Student: The target is a tautomerase family protein from Bacteroidota: MVEELTTIALKIEGLPDTDFVRSTAWTYIHEYEAENVFKGGRPQNANGITVEISVFKGGLDFDRKGKLIESFTHVIQKNTQNRMPIYILIKEFETEDWGVLGKRITLDELFNPTHTKPI

The starting minibinder is: NEDEEFYERILKRIKKLGRRYRKNGFILKRLILLSQLLGEVKERGFTEEDRRGFEELVKAFEEGPKKGREVARRVIKESTSPDVVLAAQILASV

Predicted structure:
Amino acid sequence: MVEELTTIALKIEGLPDTDFVRSTAWTYIHEYEAENVFKGGRPQNANGITVEISVFKGGLDFDRKGKLIESFTHVIQKNTQNRMPIYILIKEFETEDWGVLGKRITLDELFNPTHTKPI
Amino acid sequence: NEDEEFYERILKRIKKLGRRYRKNGFILKRLILLSQLLGEVKERGFTEEDRRGFEELVKAFEEGPKKGREVARRVIKESTSPDVVLAAQILASV
């Protein structure tokens, strides 16, 4: 599932599908026990998937966002039992909204990973 | 050393482009990818073809995204360096 989602994301962005480019696409899976899921403050015993996609502001246009939502939903439906709700959230953030060790990352630090350590 | 000196010089130019396009997340992402690739190639050592290719791509992009894409498409066809071809593919996607 994650492999397919990565392939589709690269295709929609128009980036080359190589080991180097793929290595920059990180996915984290968080699982919650049913007793830790609440709707209206009440516990629910229901399955569901929410995908949150973080991009730089302006990194995806309106049409690409739509394609990403459709394609991710399709892949997840194919790889699941088709009976759970699927939510796709696309979040845009400014580079300065990224904090590292208590400070906002600078643009220069973003381009030089060896300089992202605390000073 | 010559590789570190070339790396720092090209990285400085990439960072300057990043400041120019700081509000364009589409271009900014490709510039970040380019900087990461440049660092990996430095660790393996730059060939003369690597130096020429990276120099040519950055110079073209300094003239603008349209010129940068044009040069990148040509470099994809002509370069014998796999790393330069990959850099060009990243930039051609702009």

Tutor: All structures and binding outcomes here are computed, and none has been measured.

Student: The first mutant changes the binder's tyrosine 7 to valine, isoleucine 14 to leucine and glutamine 36 to serine. Tyr7 has no steady partner, Ile14 touches target Phe111, and Gln36 target Phe20. Beneficial, detrimental or neutral?

Tutor: Neutral, by prediction, so the starting design remains the incumbent. Leu14 and Ser36 keep those partners, suggesting some tolerance at both positions.

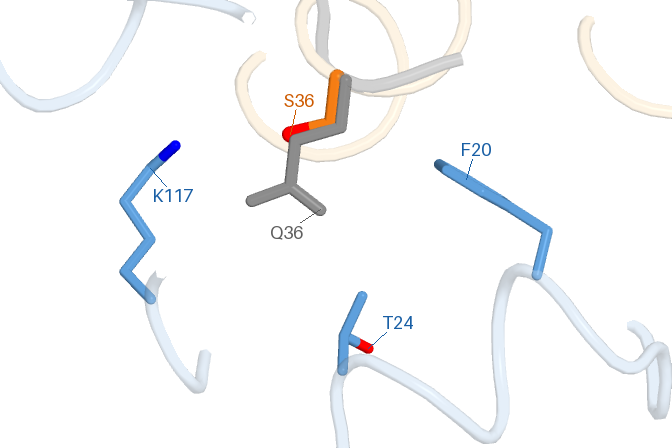
Glutamine 36 to serine near target Phe20, Thr24 and Lys117, with the old side chain gray, the new orange and target residues blue. These views use one predicted model apiece and draw its polar contacts as dashes; only those that persist from model to model count as bonds in the text.

Student: Take isoleucine 14 to leucine, phenylalanine 26 to serine and glutamine 36 to threonine. Phe26 lies against target Gly59 and Arg64. Will this bind worse?

Tutor: No, about equally in the model, and the incumbent stays. Ser26 keeps only Gly59, but binder Ser93 gains a hydrogen bond to target Gly14's backbone, perhaps compensating.

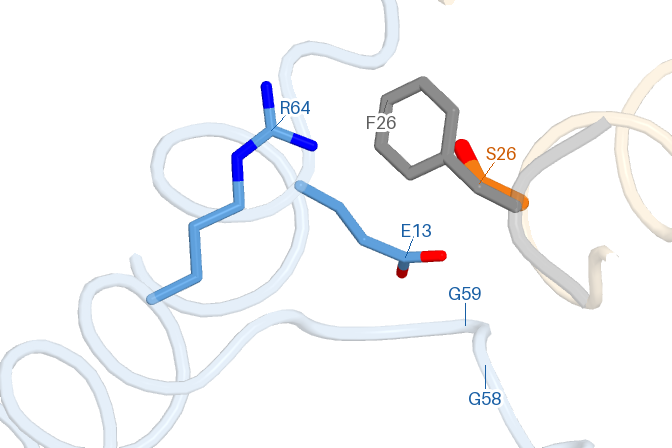
Phenylalanine 26 to serine, near target Gly59 and Arg64.

Student: Does binding rise after tyrosine 7 to threonine, arginine 22 to phenylalanine and glycine 25 to leucine? Arg22 grazes target Leu107, and Gly25 shares a backbone hydrogen bond with target Lys57.

Tutor: No, predicted binding falls sharply, leaving no reliable placement. Leucine may crowd the close backbone approach that glycine allows, though any of the substitutions could be responsible.

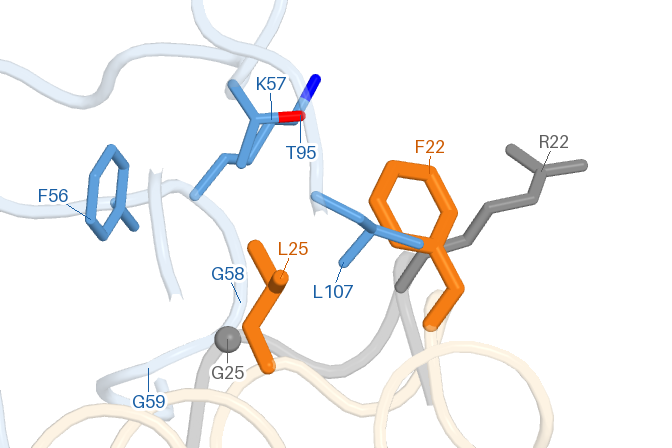
Glycine 25 to leucine and arginine 22 to phenylalanine, near target Lys57 and Leu107.

Student: Consider arginine 19 to tyrosine, glutamine 36 to alanine and isoleucine 90 to tryptophan. Arg19 touches target Leu107 and forms a salt bridge with Asp108; Ile90 meets target Pro16, Phe20 and Val21. Does this raise, lower or preserve binding?

Tutor: It lowers predicted binding greatly, and the complex becomes uncertain. Tyrosine cannot supply arginine's charge, and tryptophan may overfill isoleucine's place.

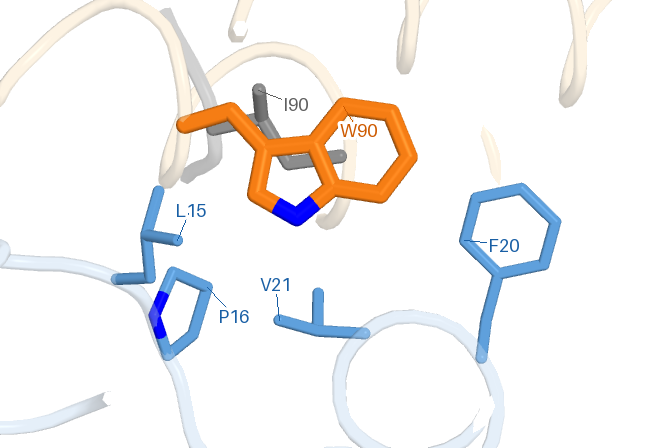
Isoleucine 90 to tryptophan, near target Pro16, Phe20 and Val21.

Student: Is lysine 23 to tyrosine, isoleucine 32 to serine and isoleucine 90 to tyrosine a gain or a loss? Lys23 brushes target Lys57 and Glu94; Ile32 contacts target Phe56, Leu110 and Phe111.

Tutor: Seemingly a large loss, with no dependable model of the complex. Serine probably covers that hydrophobic patch poorly, and position 90 again receives a bulky ring.

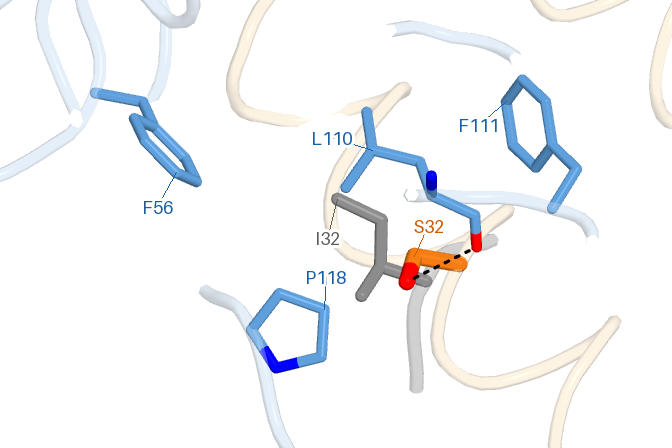
Isoleucine 32 to serine, near target Phe56, Leu110 and Phe111.

Student: How would you label arginine 19 to lysine with isoleucine 90 to alanine, at those same Asp108 and Pro16 contacts on the target?

Tutor: Detrimental, by prediction, with the binder's position unresolved. Lysine keeps the charge, so arginine's geometry may matter, or position 90 may suit a medium side chain better than either extreme.

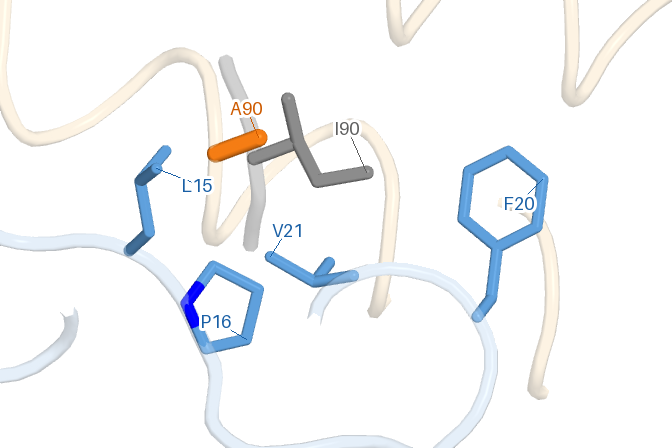
Isoleucine 90 to alanine, near target Pro16, Phe20 and Val21.

Student: Will lysine 15 to tyrosine, phenylalanine 26 to isoleucine and glutamate 40 to aspartate bind worse? Lys15 touches target Asp108 and Phe111, and Glu40 target Phe20.

Tutor: Yes, it is predicted to, and no trustworthy arrangement emerges to explain why. An earlier mutant tolerates serine at 26, so losing that ring is unlikely to be the whole reason.

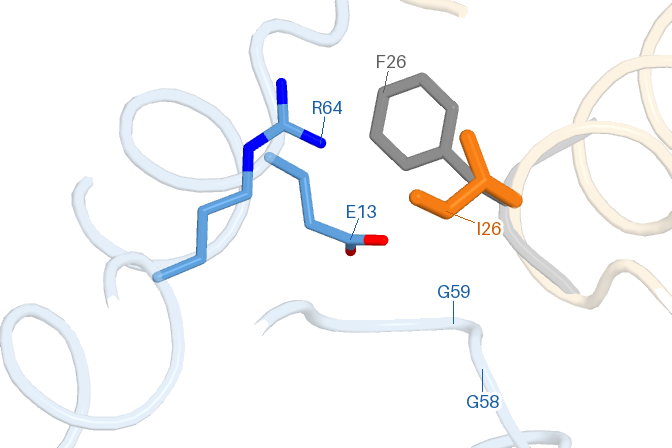
Phenylalanine 26 to isoleucine, near target Gly59 and Arg64.

Student: Does binding rise after phenylalanine 26 to tryptophan and glycine 39 to tyrosine? Phe26 has its target Gly59 and Arg64 contacts, while Gly39 has nothing steady.

Tutor: Yes, predicted binding rises, making this the incumbent. Trp26 keeps both partners and adds target Glu13 and a backbone hydrogen bond with Gly58. Tyr39 reaches target Pro113. Both rings plausibly bury more surface, and proline is a good stacking partner for aromatics.

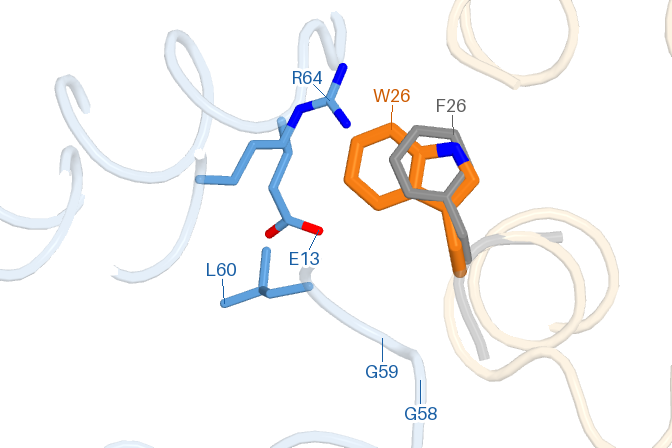
Phenylalanine 26 to tryptophan, near target Glu13, Gly58, Gly59 and Arg64.

Student: What do tyrosine 7 to leucine, glutamine 36 to alanine and leucine 37 to glutamine do to binding? Tyr7 now skims target Phe111 and Pro113; the others touch target Phe20.

Tutor: They lower it, in the model. Ala36 and Gln37 still meet Phe20, but polar glutamine may suit that ring less than leucine does. Binder Leu11 also loses target Phe111, and binder Lys15 loses Asp108 and Asn112.

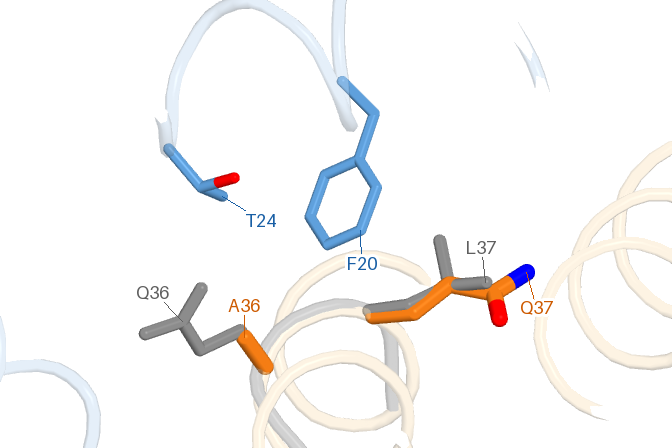
Glutamine 36 to alanine and leucine 37 to glutamine, near target Phe20 and Thr24.

Student: Gain or loss for lysine 15 to glutamine, isoleucine 32 to threonine and glutamine 36 to tryptophan? On the target, Lys15 meets Asp108, Phe111 and Asn112; Ile32 meets Phe56, Leu110 and Phe111; Gln36 meets Phe20.

Tutor: A predicted gain, and the new incumbent. Trp36 spans target Phe20, Thr24 and Pro113 and hydrogen-bonds to Leu110's backbone. Gln15 bonds to target Asp108's backbone, while Thr32 gives up Phe56. Tryptophan's broad ring and hydrogen-bond donor look helpful, but its contribution is not isolated.

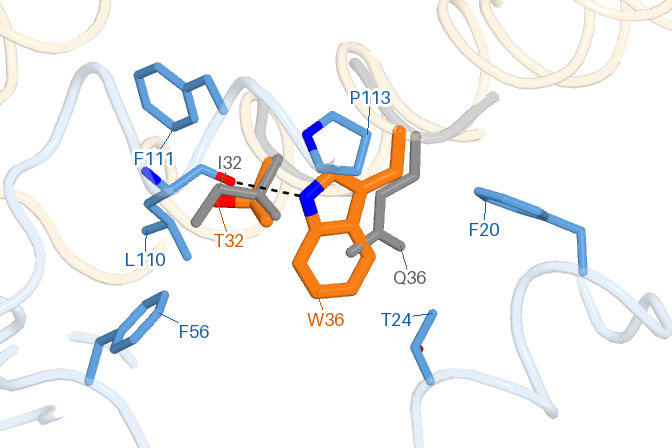
Glutamine 36 to tryptophan and isoleucine 32 to threonine, near target Phe20, Leu110 and Pro113.

Student: Which label fits tyrosine 7 to valine, leucine 11 to methionine and leucine 28 to phenylalanine? Tyr7 now hydrogen-bonds to target Asn112, Leu11 touches target Phe111 and Asn112, and Leu28 target Leu107.

Tutor: Detrimental, as computed. Val7 and Met11 lose those partners, and Phe28 moves to target Phe56, Thr95, Ile105 and Thr106. Binder Leu31 and Thr32 lose target Phe111 and Leu110 respectively, so the bigger ring may displace their helix.

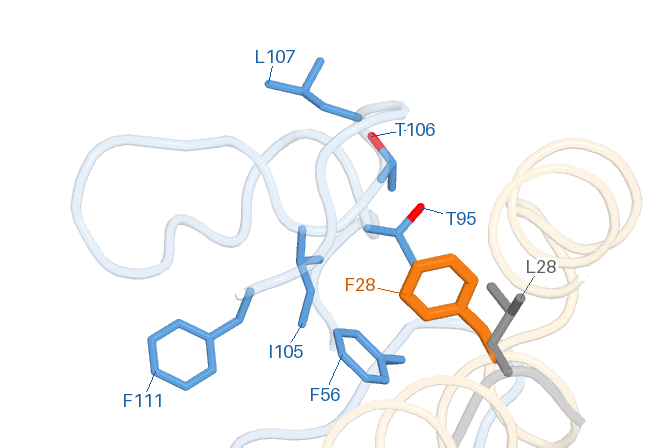
Leucine 28 to phenylalanine, near target Phe56, Thr95, Ile105 and Thr106.

Student: Will threonine 32 to isoleucine with tryptophan 36 to histidine bind worse? Thr32 touches target Leu110 and Phe111, and Trp36 holds the contacts just described.

Tutor: No, predicted binding is about equal, so the incumbent stands. Ile32 regains target Phe56. His36 retains target Phe20, Pro113 and the Leu110 hydrogen bond, suggesting a smaller ring with a donor can serve, at least alongside isoleucine.

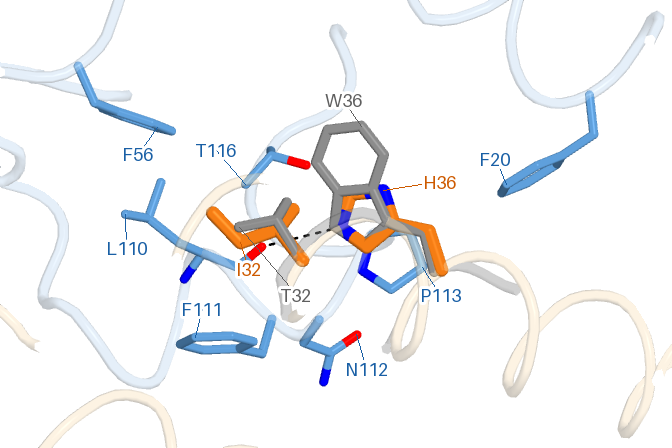
Tryptophan 36 to histidine and threonine 32 to isoleucine, near target Phe56, Leu110 and Pro113.

Student: Does binding rise after arginine 30 to lysine, serine 35 to glycine and phenylalanine 61 to leucine? Arg30 touches target Leu15 and engages Glu13 by salt bridge and backbone hydrogen bond. Ser35 bonds to target Phe111's backbone; Phe61 has no steady partner.

Tutor: Yes, it rises in the prediction, and this becomes the incumbent. Lys30 loses the salt bridge but keeps the rest, Gly35 only grazes the target, and Leu61 stays clear. Binder Trp36 gains target Trp98 and Phe111. Glycine might permit a closer fit, but the contacts do not settle the cause.

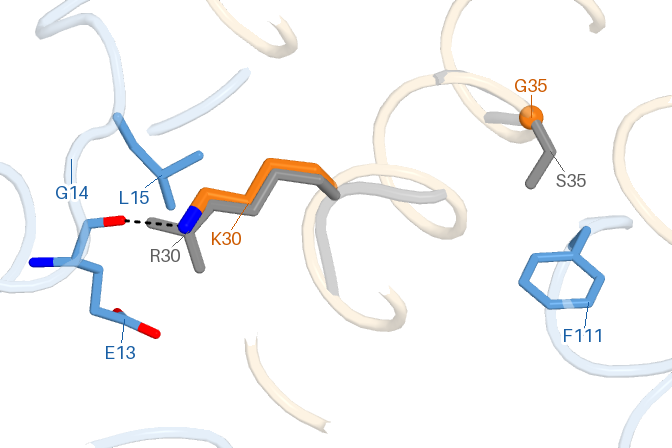
Arginine 30 to lysine and serine 35 to glycine, near target Glu13 and Phe111.

Student: Consider tryptophan 26 to phenylalanine, tyrosine 39 to phenylalanine and glutamine 89 to lysine. On the target, Trp26 meets Glu13, Gly58, Gly59 and Arg64, Tyr39 meets Pro113 and Thr114, and Gln89 meets Pro16. Is binding raised, lowered or preserved?

Tutor: Lowered, by prediction. All three keep their partners, though binder Ile90 loses target Phe20, so the contacts explain little.

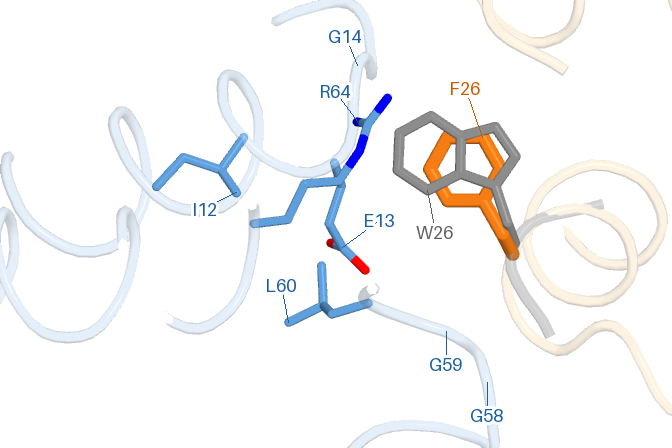
Tryptophan 26 to phenylalanine, near target Glu13, Gly59 and Arg64.

Student: Is isoleucine 14 to tyrosine, glutamine 15 to histidine and tryptophan 36 to glutamine a gain or a loss? On the target, Ile14 touches Phe111, Gln15 bonds to Asp108, and Trp36 engages Thr24, Trp98, Leu110, Phe111, Pro113 and Thr116.

Tutor: A large predicted loss. Gln36 reaches only target Phe20, His15 lacks the hydrogen bond, and Tyr14 scarcely meets Phe111. Losing tryptophan's wide coverage probably contributes.

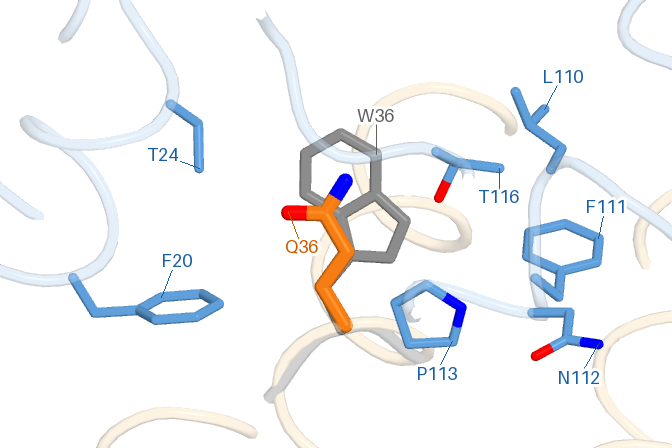
Tryptophan 36 to glutamine, near target Phe20, Leu110 and Pro113.

Student: And your label for isoleucine 14 to leucine, arginine 19 to proline and leucine 86 to serine? On the target, Ile14 touches Phe111, Arg19 pairs with Asp108, and Leu86 covers Pro16, Thr18 and Phe20.

Tutor: Strongly detrimental, by prediction. Ser86 holds no steady contact, and Leu14 slips off Phe111. Pro19 touches target Leu107, but forfeits the salt bridge and may distort its helix. Earlier mutants tolerate Leu14, making the other two likelier causes.

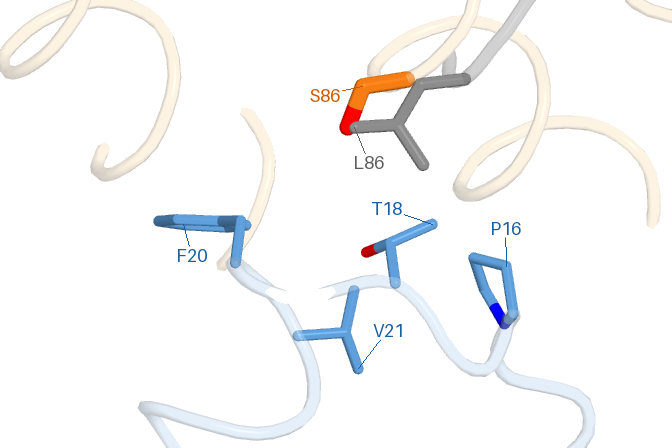
Leucine 86 to serine, near target Pro16, Thr18 and Phe20.

Student: Which design is best overall?

Tutor: The incumbent carrying Gln15, Trp26, Lys30, Thr32, Gly35, Trp36, Tyr39 and Leu61, predicted to bind far better than the start: NEDEEFYERILKRIQKLGRRYRKNGWILKKLTLLGWLLYEVKERGFTEEDRRGFEELVKALEEGPKKGREVARRVIKESTSPDVVLAAQILASV

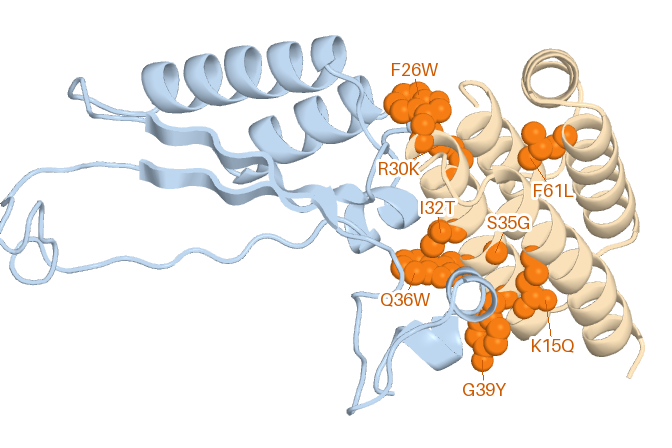
The final complex, with the target pale blue, the binder pale orange and side chains that differ from the start as orange spheres.

Student: What does this target want from a binder?

Tutor: The predictions favor a ring with a hydrogen-bond donor at binder position 36, reaching target Leu110's backbone and Pro113. They favor tryptophan at 26 by target Gly59 and Arg64, and tyrosine at 39 against Pro113. Aliphatic side chains at 11, 14, 28 and 31 surround target Phe111, while those at 37, 86 and 90 cover Phe20, the last two also Pro16. Binder Gln15 and Arg19 engage target Asp108, Lys29 and Lys30 engage Glu13, and Gly25 bonds to Lys57's backbone.

They disfavor bulk at binder positions 25 and 28, proline at 19, much larger or smaller residues at 90, and polar replacements at 37 and 86. Since every mutant combines substitutions, each single-position preference remains an inference.